# Editing an antibody against the roqA carrier domain

The target is the carrier domain of the nonribosomal peptide synthase roqA from Penicillium rubens: KPTTEQERFVRASFATALSLNEEAIGMDDSFFALGGDSITAMRVLTLCRRRNMAISMQEFLSKNTVTLFCKHVILIQ

The starting binder is an antibody Fv: VH: EVQLLESGGGLVQPGGSLRLSCAASGFTLSKYDMAWVRQAPGKGLEWVSLLTVFGNRGYYADSVKGRFTISRDNSKNTLFLQMNRLRVEDTAVYFCVRQLSIASLVFGLWGRGTLVTVSS VL: DIQMTQSPSTLSASVGDRVTMTCRASQTIYKNLAWYQQKPGKAPKLLIYQASTLQSGIPSRFSGSGSGTEFTLTISSLQPDDVATYYCQQVDDGFTFGLGTKVEIK

The site combines a loop carrying target Asp37 with helical surface that includes target Phe32, Ser38, Ile39, Met42, Arg49 and Gln58. At the outset, CDR-H2 gathers around Asp37, CDR-H1 meets Ser38, CDR-H3 lies against Met42 and Gln58, and the light chain reaches Ile39, Met42 and Arg49.

Antibody residues are labelled heavy or light and numbered sequentially along each chain. All structures are models, and all effects on binding are predicted from them rather than measured. Each round edits the best design so far, called the parent.

## Round 1: light aspartate 93 to glutamate

Changing light aspartate 93 to glutamate in CDR-L3 leaves predicted affinity about level. The aspartate only grazes target Met42, whereas the longer glutamate forms salt bridges with target Arg43 and Arg50. The cost of desolvating these charges may cancel their attraction. The parent stays.

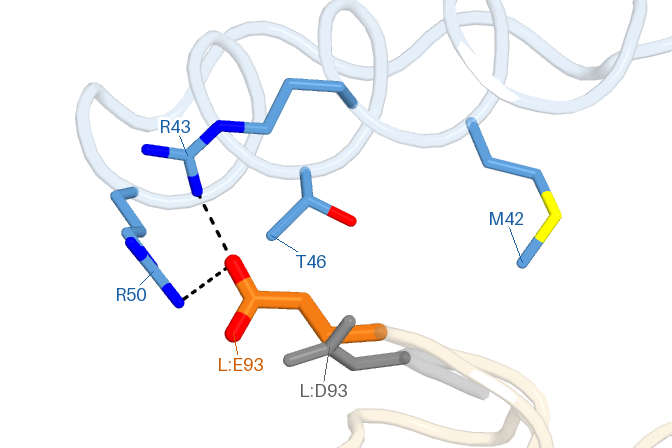
Light aspartate 93 (gray) to glutamate (orange), with target Met42, Arg43, Thr46 and Arg50 in blue. The close-ups each come from a single predicted structure, whose polar contacts are dashed; some don't hold up in repeat predictions, and the text doesn't count them.

## Round 2: heavy leucine 50 to proline

With heavy leucine 50 changed to proline in CDR-H2, computed binding goes down sharply. The leucine rests against target Ile39, and the variant cannot be placed reliably. Proline probably removes a hydrophobic contact and may distort the backbone, and the edit is dropped.

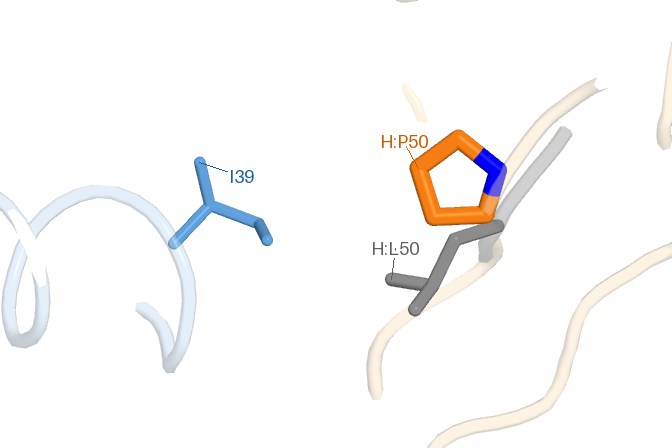
Heavy leucine 50 to proline, overlaid on the parent's pose beside target Ile39.

## Round 3: heavy arginine 57 to glutamate and light aspartate 92 to leucine

Pairing heavy arginine 57 to glutamate with light aspartate 92 to leucine has a strongly negative predicted effect. In the parent, heavy Arg57 of CDR-H2 brushes target Asp37, and light Asp92 of CDR-L3 forms a salt bridge with target Arg49. No dependable complex emerges for the variant. Repulsion near Asp37 is plausible, but the edits cannot be judged separately, and neither is kept.

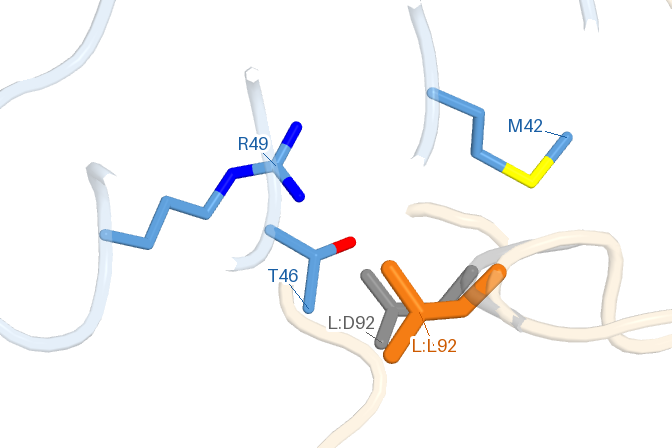
Light aspartate 92 to leucine, overlaid on the parent's pose with target Met42, Thr46 and Arg49.

## Round 4: heavy phenylalanine 54 to methionine

On changing heavy phenylalanine 54 to methionine in CDR-H2, predicted affinity rises. Both side chains lie against target Phe32 and Asp37, so the contacts alone do not explain the gain. A flexible chain may fit this surface better than a rigid ring. The variant becomes the parent.

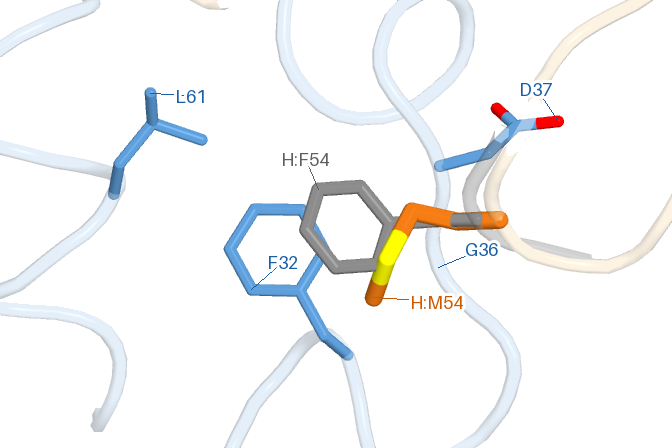
Heavy phenylalanine 54 to methionine, with target Phe32, Gly36, Asp37 and Leu61.

## Round 5: heavy tyrosine 59 to histidine

Editing heavy tyrosine 59 to histidine in CDR-H2 barely moves computed binding. Histidine, also a polar aromatic, preserves the hydrogen bond to target Asp37 and the packing against Asp37 and Ile39. Elsewhere, heavy Leu105 trades target Ser38 for Met57, and light Asp93 meets target Thr46. Tyrosine is retained.

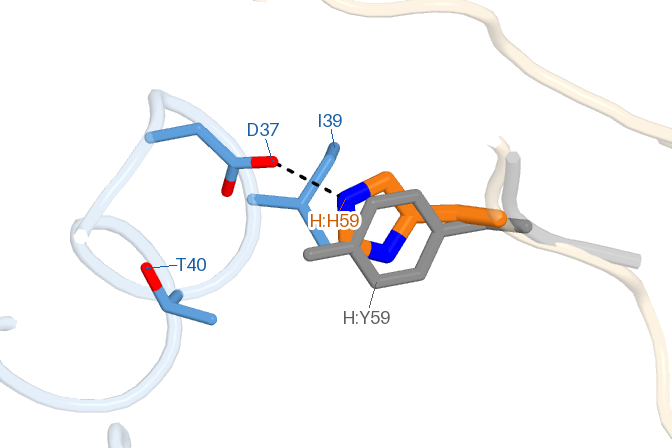
Heavy tyrosine 59 to histidine, with target Asp37, Ile39 and Thr40.

## Round 6: heavy leucine 105 to isoleucine

For heavy leucine 105 to isoleucine in CDR-H3, the predicted effect is neutral. The isomer still touches target Met42 but lets go of Ser38, which suggests that this particular contact contributes little. The parent is unchanged.

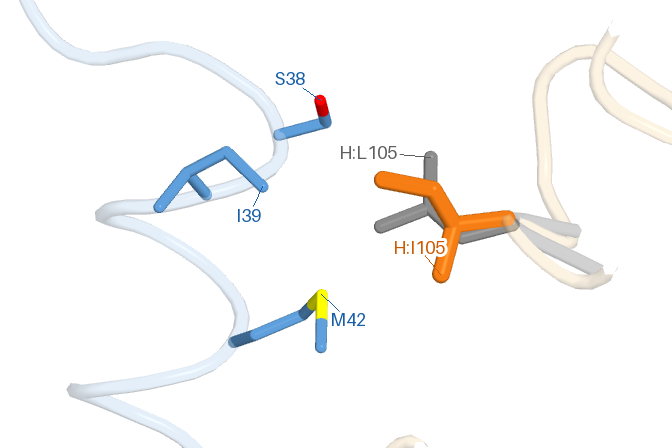
Heavy leucine 105 to isoleucine, with target Ser38, Ile39 and Met42.

## Round 7: heavy aspartate 33 to alanine

When heavy aspartate 33 changes to alanine in CDR-H1, predicted affinity falls steeply. The aspartate hydrogen-bonds to target Ser38, which a methyl group cannot do, and the variant finds no convincing placement. That bond appears to be an anchor, and the aspartate stays.

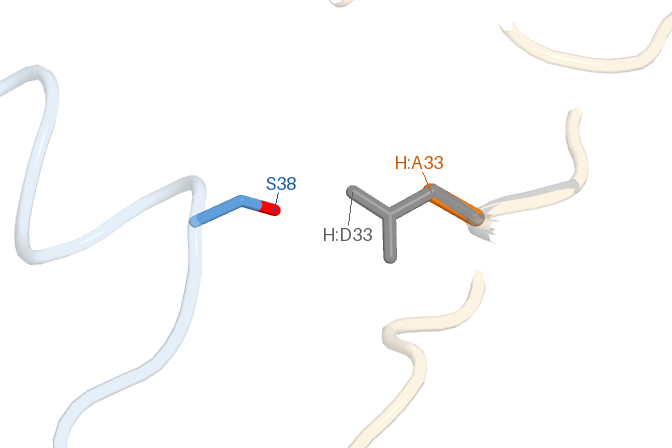
Heavy aspartate 33 to alanine, overlaid on the parent's pose beside target Ser38.

## Round 8: heavy tyrosine 59 to glutamate

Changing heavy tyrosine 59 to glutamate sends computed binding far down. The ring that lies against target Asp37 and Ile39 is gone, and the binding geometry becomes uncertain. A carboxylate so near Asp37 is probably also repelled. The edit is discarded.

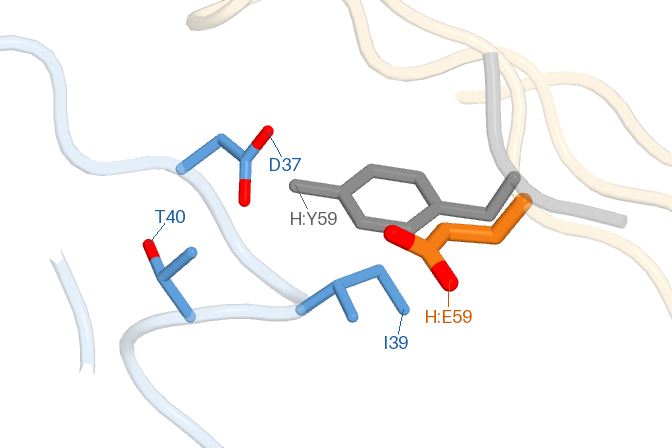
Heavy tyrosine 59 to glutamate, with target Asp37, Ile39 and Thr40.

## Round 9: heavy threonine 52 to lysine

Heavy threonine 52 to lysine, in CDR-H2, has a large negative predicted effect. Threonine sits against target Asp37 and hydrogen-bonds to it, while the lysine variant yields no trustworthy pose. Although its charge complements aspartate, lysine is probably too long for this space. Threonine remains.

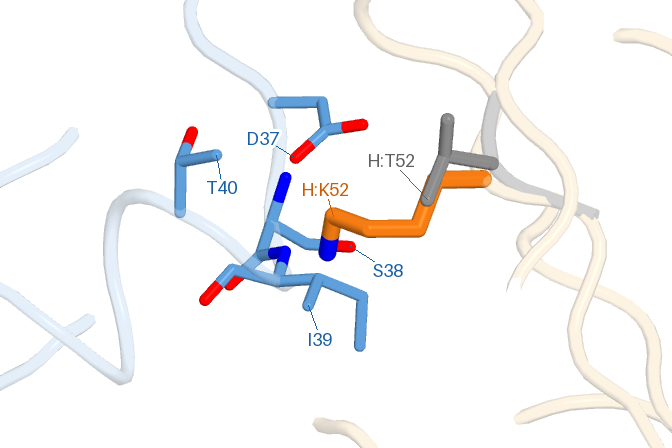
Heavy threonine 52 to lysine, overlaid on the parent's pose with target Asp37, Ser38, Ile39 and Thr40.

## Round 10: heavy tyrosine 59 to leucine and light aspartate 92 to serine

When heavy tyrosine 59 to leucine accompanies light aspartate 92 to serine, predicted affinity falls a long way. Leucine cannot reproduce the hydrogen bond to target Asp37, nor serine the salt bridge to target Arg49, and the complex is not modelled with confidence. Either edit or both could be responsible, and the parent stands.

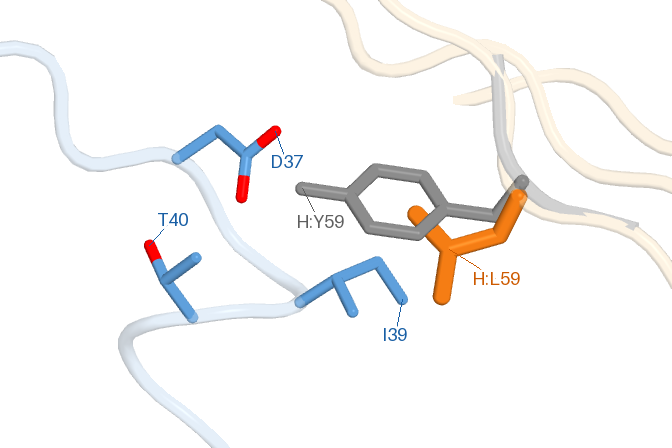
Heavy tyrosine 59 to leucine, overlaid on the parent's pose with target Asp37, Ile39 and Thr40.

## Round 11: heavy glycine 55 to serine and light tyrosine 30 to aspartate

With heavy glycine 55 to serine in CDR-H2 and light tyrosine 30 to aspartate in CDR-L1, computed binding goes up. The glycine has no lasting contact, whereas serine touches target Asp37 and hydrogen-bonds to it. Light Asp30 stays against target Arg49 but lacks the tyrosine's hydrogen bond to its backbone. Meanwhile, heavy Arg57 loses a salt bridge to target Asp37 and a hydrogen bond to the backbone of Gly35, and heavy Leu105 leaves target Ser38.

The serine's new bond could account for the gain, as could an acid near Arg49, but neither edit is tested alone. Both pass into the parent.

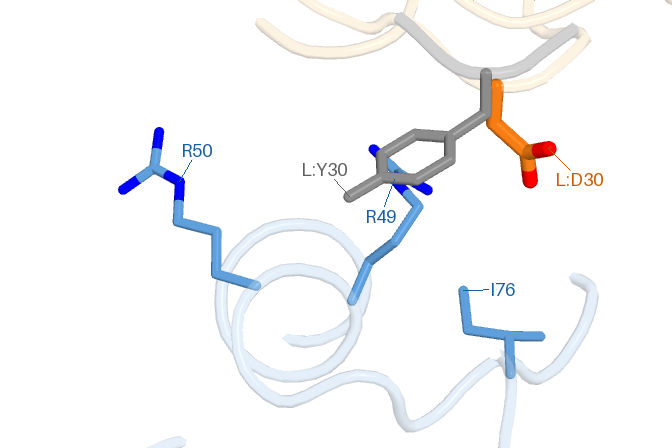
Light tyrosine 30 to aspartate, with target Arg49, Arg50 and Ile76.

## Round 12: light aspartate 30 to tryptophan

Taking light aspartate 30 to tryptophan holds predicted affinity roughly steady. Contact shifts from target Arg49 to Ile76. That such different side chains fare alike suggests a tolerant position. The parent keeps aspartate.

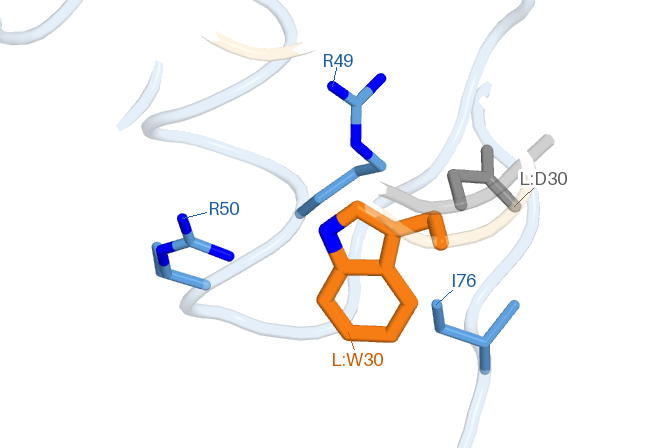
Light aspartate 30 to tryptophan, with target Arg49, Arg50 and Ile76.

## Round 13: heavy tyrosine 59 to arginine

The predicted effect of heavy tyrosine 59 to arginine is severely negative. Tyrosine engages target Asp37 and Ile39, while the variant has no credible bound arrangement and is set aside. Since only histidine has matched tyrosine, this position seems to need a hydrogen-bonding ring more than a charge of either sign.

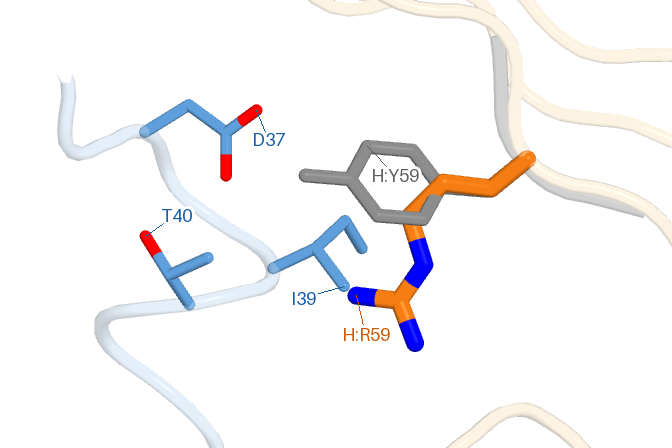
Heavy tyrosine 59 to arginine, overlaid on the parent's pose with target Asp37, Ile39 and Thr40.

## Round 14: heavy serine 55 to asparagine

After heavy serine 55 changes to asparagine, computed binding goes down. The longer side chain leaves target Asp37, leans on Gly35 and hydrogen-bonds to the backbones of Gly35 and Gly36, while heavy Leu105 regains target Ser38. These contacts apparently do not repay the lost bond to the charged Asp37, so serine is kept.

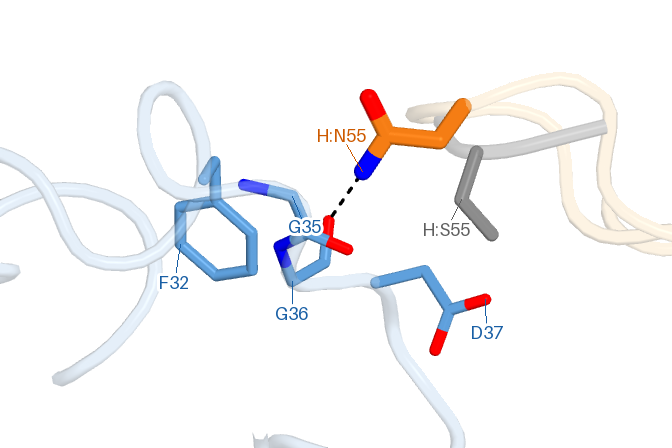
Heavy serine 55 to asparagine, with target Phe32, Gly35, Gly36 and Asp37.

## Round 15: light aspartate 92 to tyrosine

Light aspartate 92 to tyrosine has a positive predicted effect. A salt bridge to target Arg49 and a backbone hydrogen bond to target Thr46 give way to packing against both residues, and heavy Leu105 loses touch with target Met42. The salt bridge thus appears dispensable in this parent, perhaps because a broad ring covers the helix well while light Asp30 supplies a nearby negative charge. Tyrosine is carried forward.

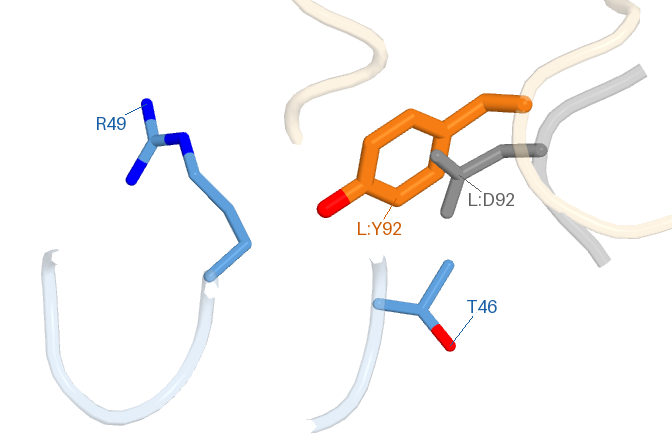
Light aspartate 92 to tyrosine, with target Thr46 and Arg49.

## Round 16: heavy isoleucine 102 to valine and heavy glycine 108 to alanine

Together in CDR-H3, heavy isoleucine 102 to valine and heavy glycine 108 to alanine leave computed binding much as it was. Valine reaches target Leu61 just as isoleucine does, and heavy position 108 makes no persistent contact in either form. Neither edit is adopted.

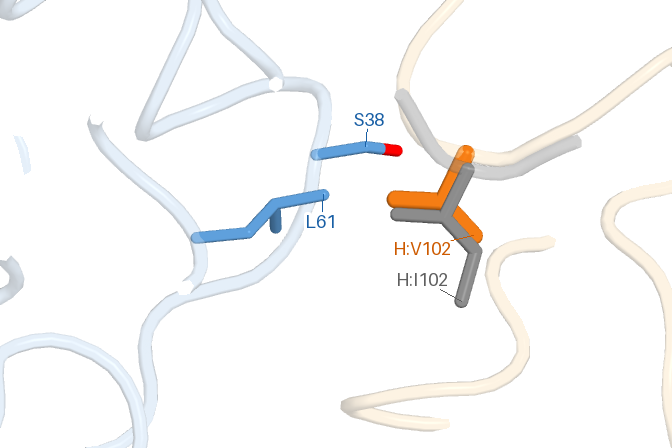
Heavy isoleucine 102 to valine, with target Ser38 and Leu61.

## Round 17: heavy isoleucine 102 to valine

On its own, heavy isoleucine 102 to valine makes no appreciable difference to predicted affinity. Contact with target Leu61 survives, so isoleucine's extra carbon seems to add little. The parent is retained.

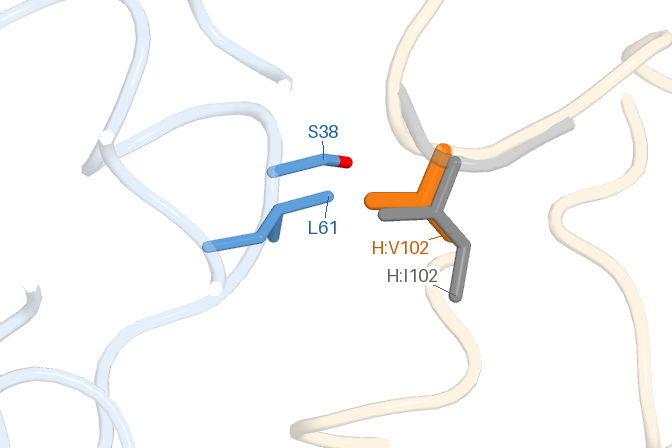
Heavy isoleucine 102 to valine, beside target Ser38 and Leu61.

## The resulting design and what the predictions favor

The best design overall is: VH: EVQLLESGGGLVQPGGSLRLSCAASGFTLSKYDMAWVRQAPGKGLEWVSLLTVMSNRGYYADSVKGRFTISRDNSKNTLFLQMNRLRVEDTAVYFCVRQLSIASLVFGLWGRGTLVTVSS VL: DIQMTQSPSTLSASVGDRVTMTCRASQTIDKNLAWYQQKPGKAPKLLIYQASTLQSGIPSRFSGSGSGTEFTLTISSLQPDDVATYYCQQVYDGFTFGLGTKVEIK

It carries heavy phenylalanine 54 to methionine, heavy glycine 55 to serine, light tyrosine 30 to aspartate and light aspartate 92 to tyrosine. Its predicted binding is far better than that of the starting antibody, and its interface is modelled with confidence.

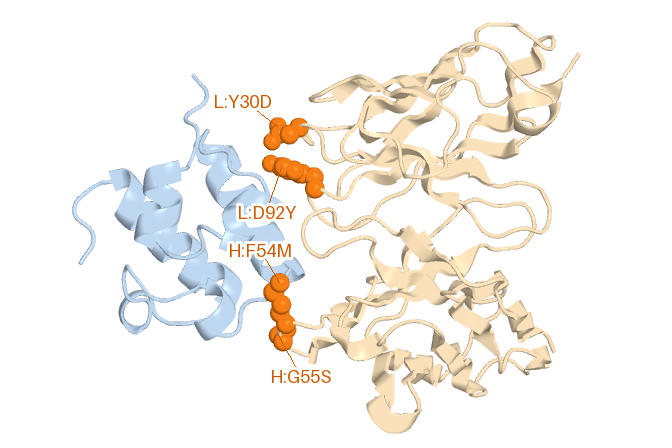
The whole final complex, with the target pale blue, the antibody pale orange and side chains that differ from the start as orange spheres.

The predictions favor surrounding target Asp37 with neutral hydrogen-bonding groups: small hydroxyl side chains at heavy Thr52 and Ser55, and tyrosine or histidine at heavy position 59. Next to these, heavy Asp33 holds target Ser38. Hydrophobic side chains flank this polar centre, with heavy Leu50 and light Phe95 against target Ile39, and heavy Met54, preferred over phenylalanine, against target Phe32.

Around target Thr46 and Arg49, the models favor the ring of light Tyr92, with light Asp30 forming a salt bridge to Arg49 in the final complex. Light positions 30 and 93 appear tolerant, and heavy positions 102 and 105 accept similar aliphatic residues. The predictions argue against proline at heavy 50, alanine in place of heavy Asp33, lengthening heavy Ser55 to asparagine, and charged side chains at heavy 52 or 59, even positive ones that would seem to complement target Asp37.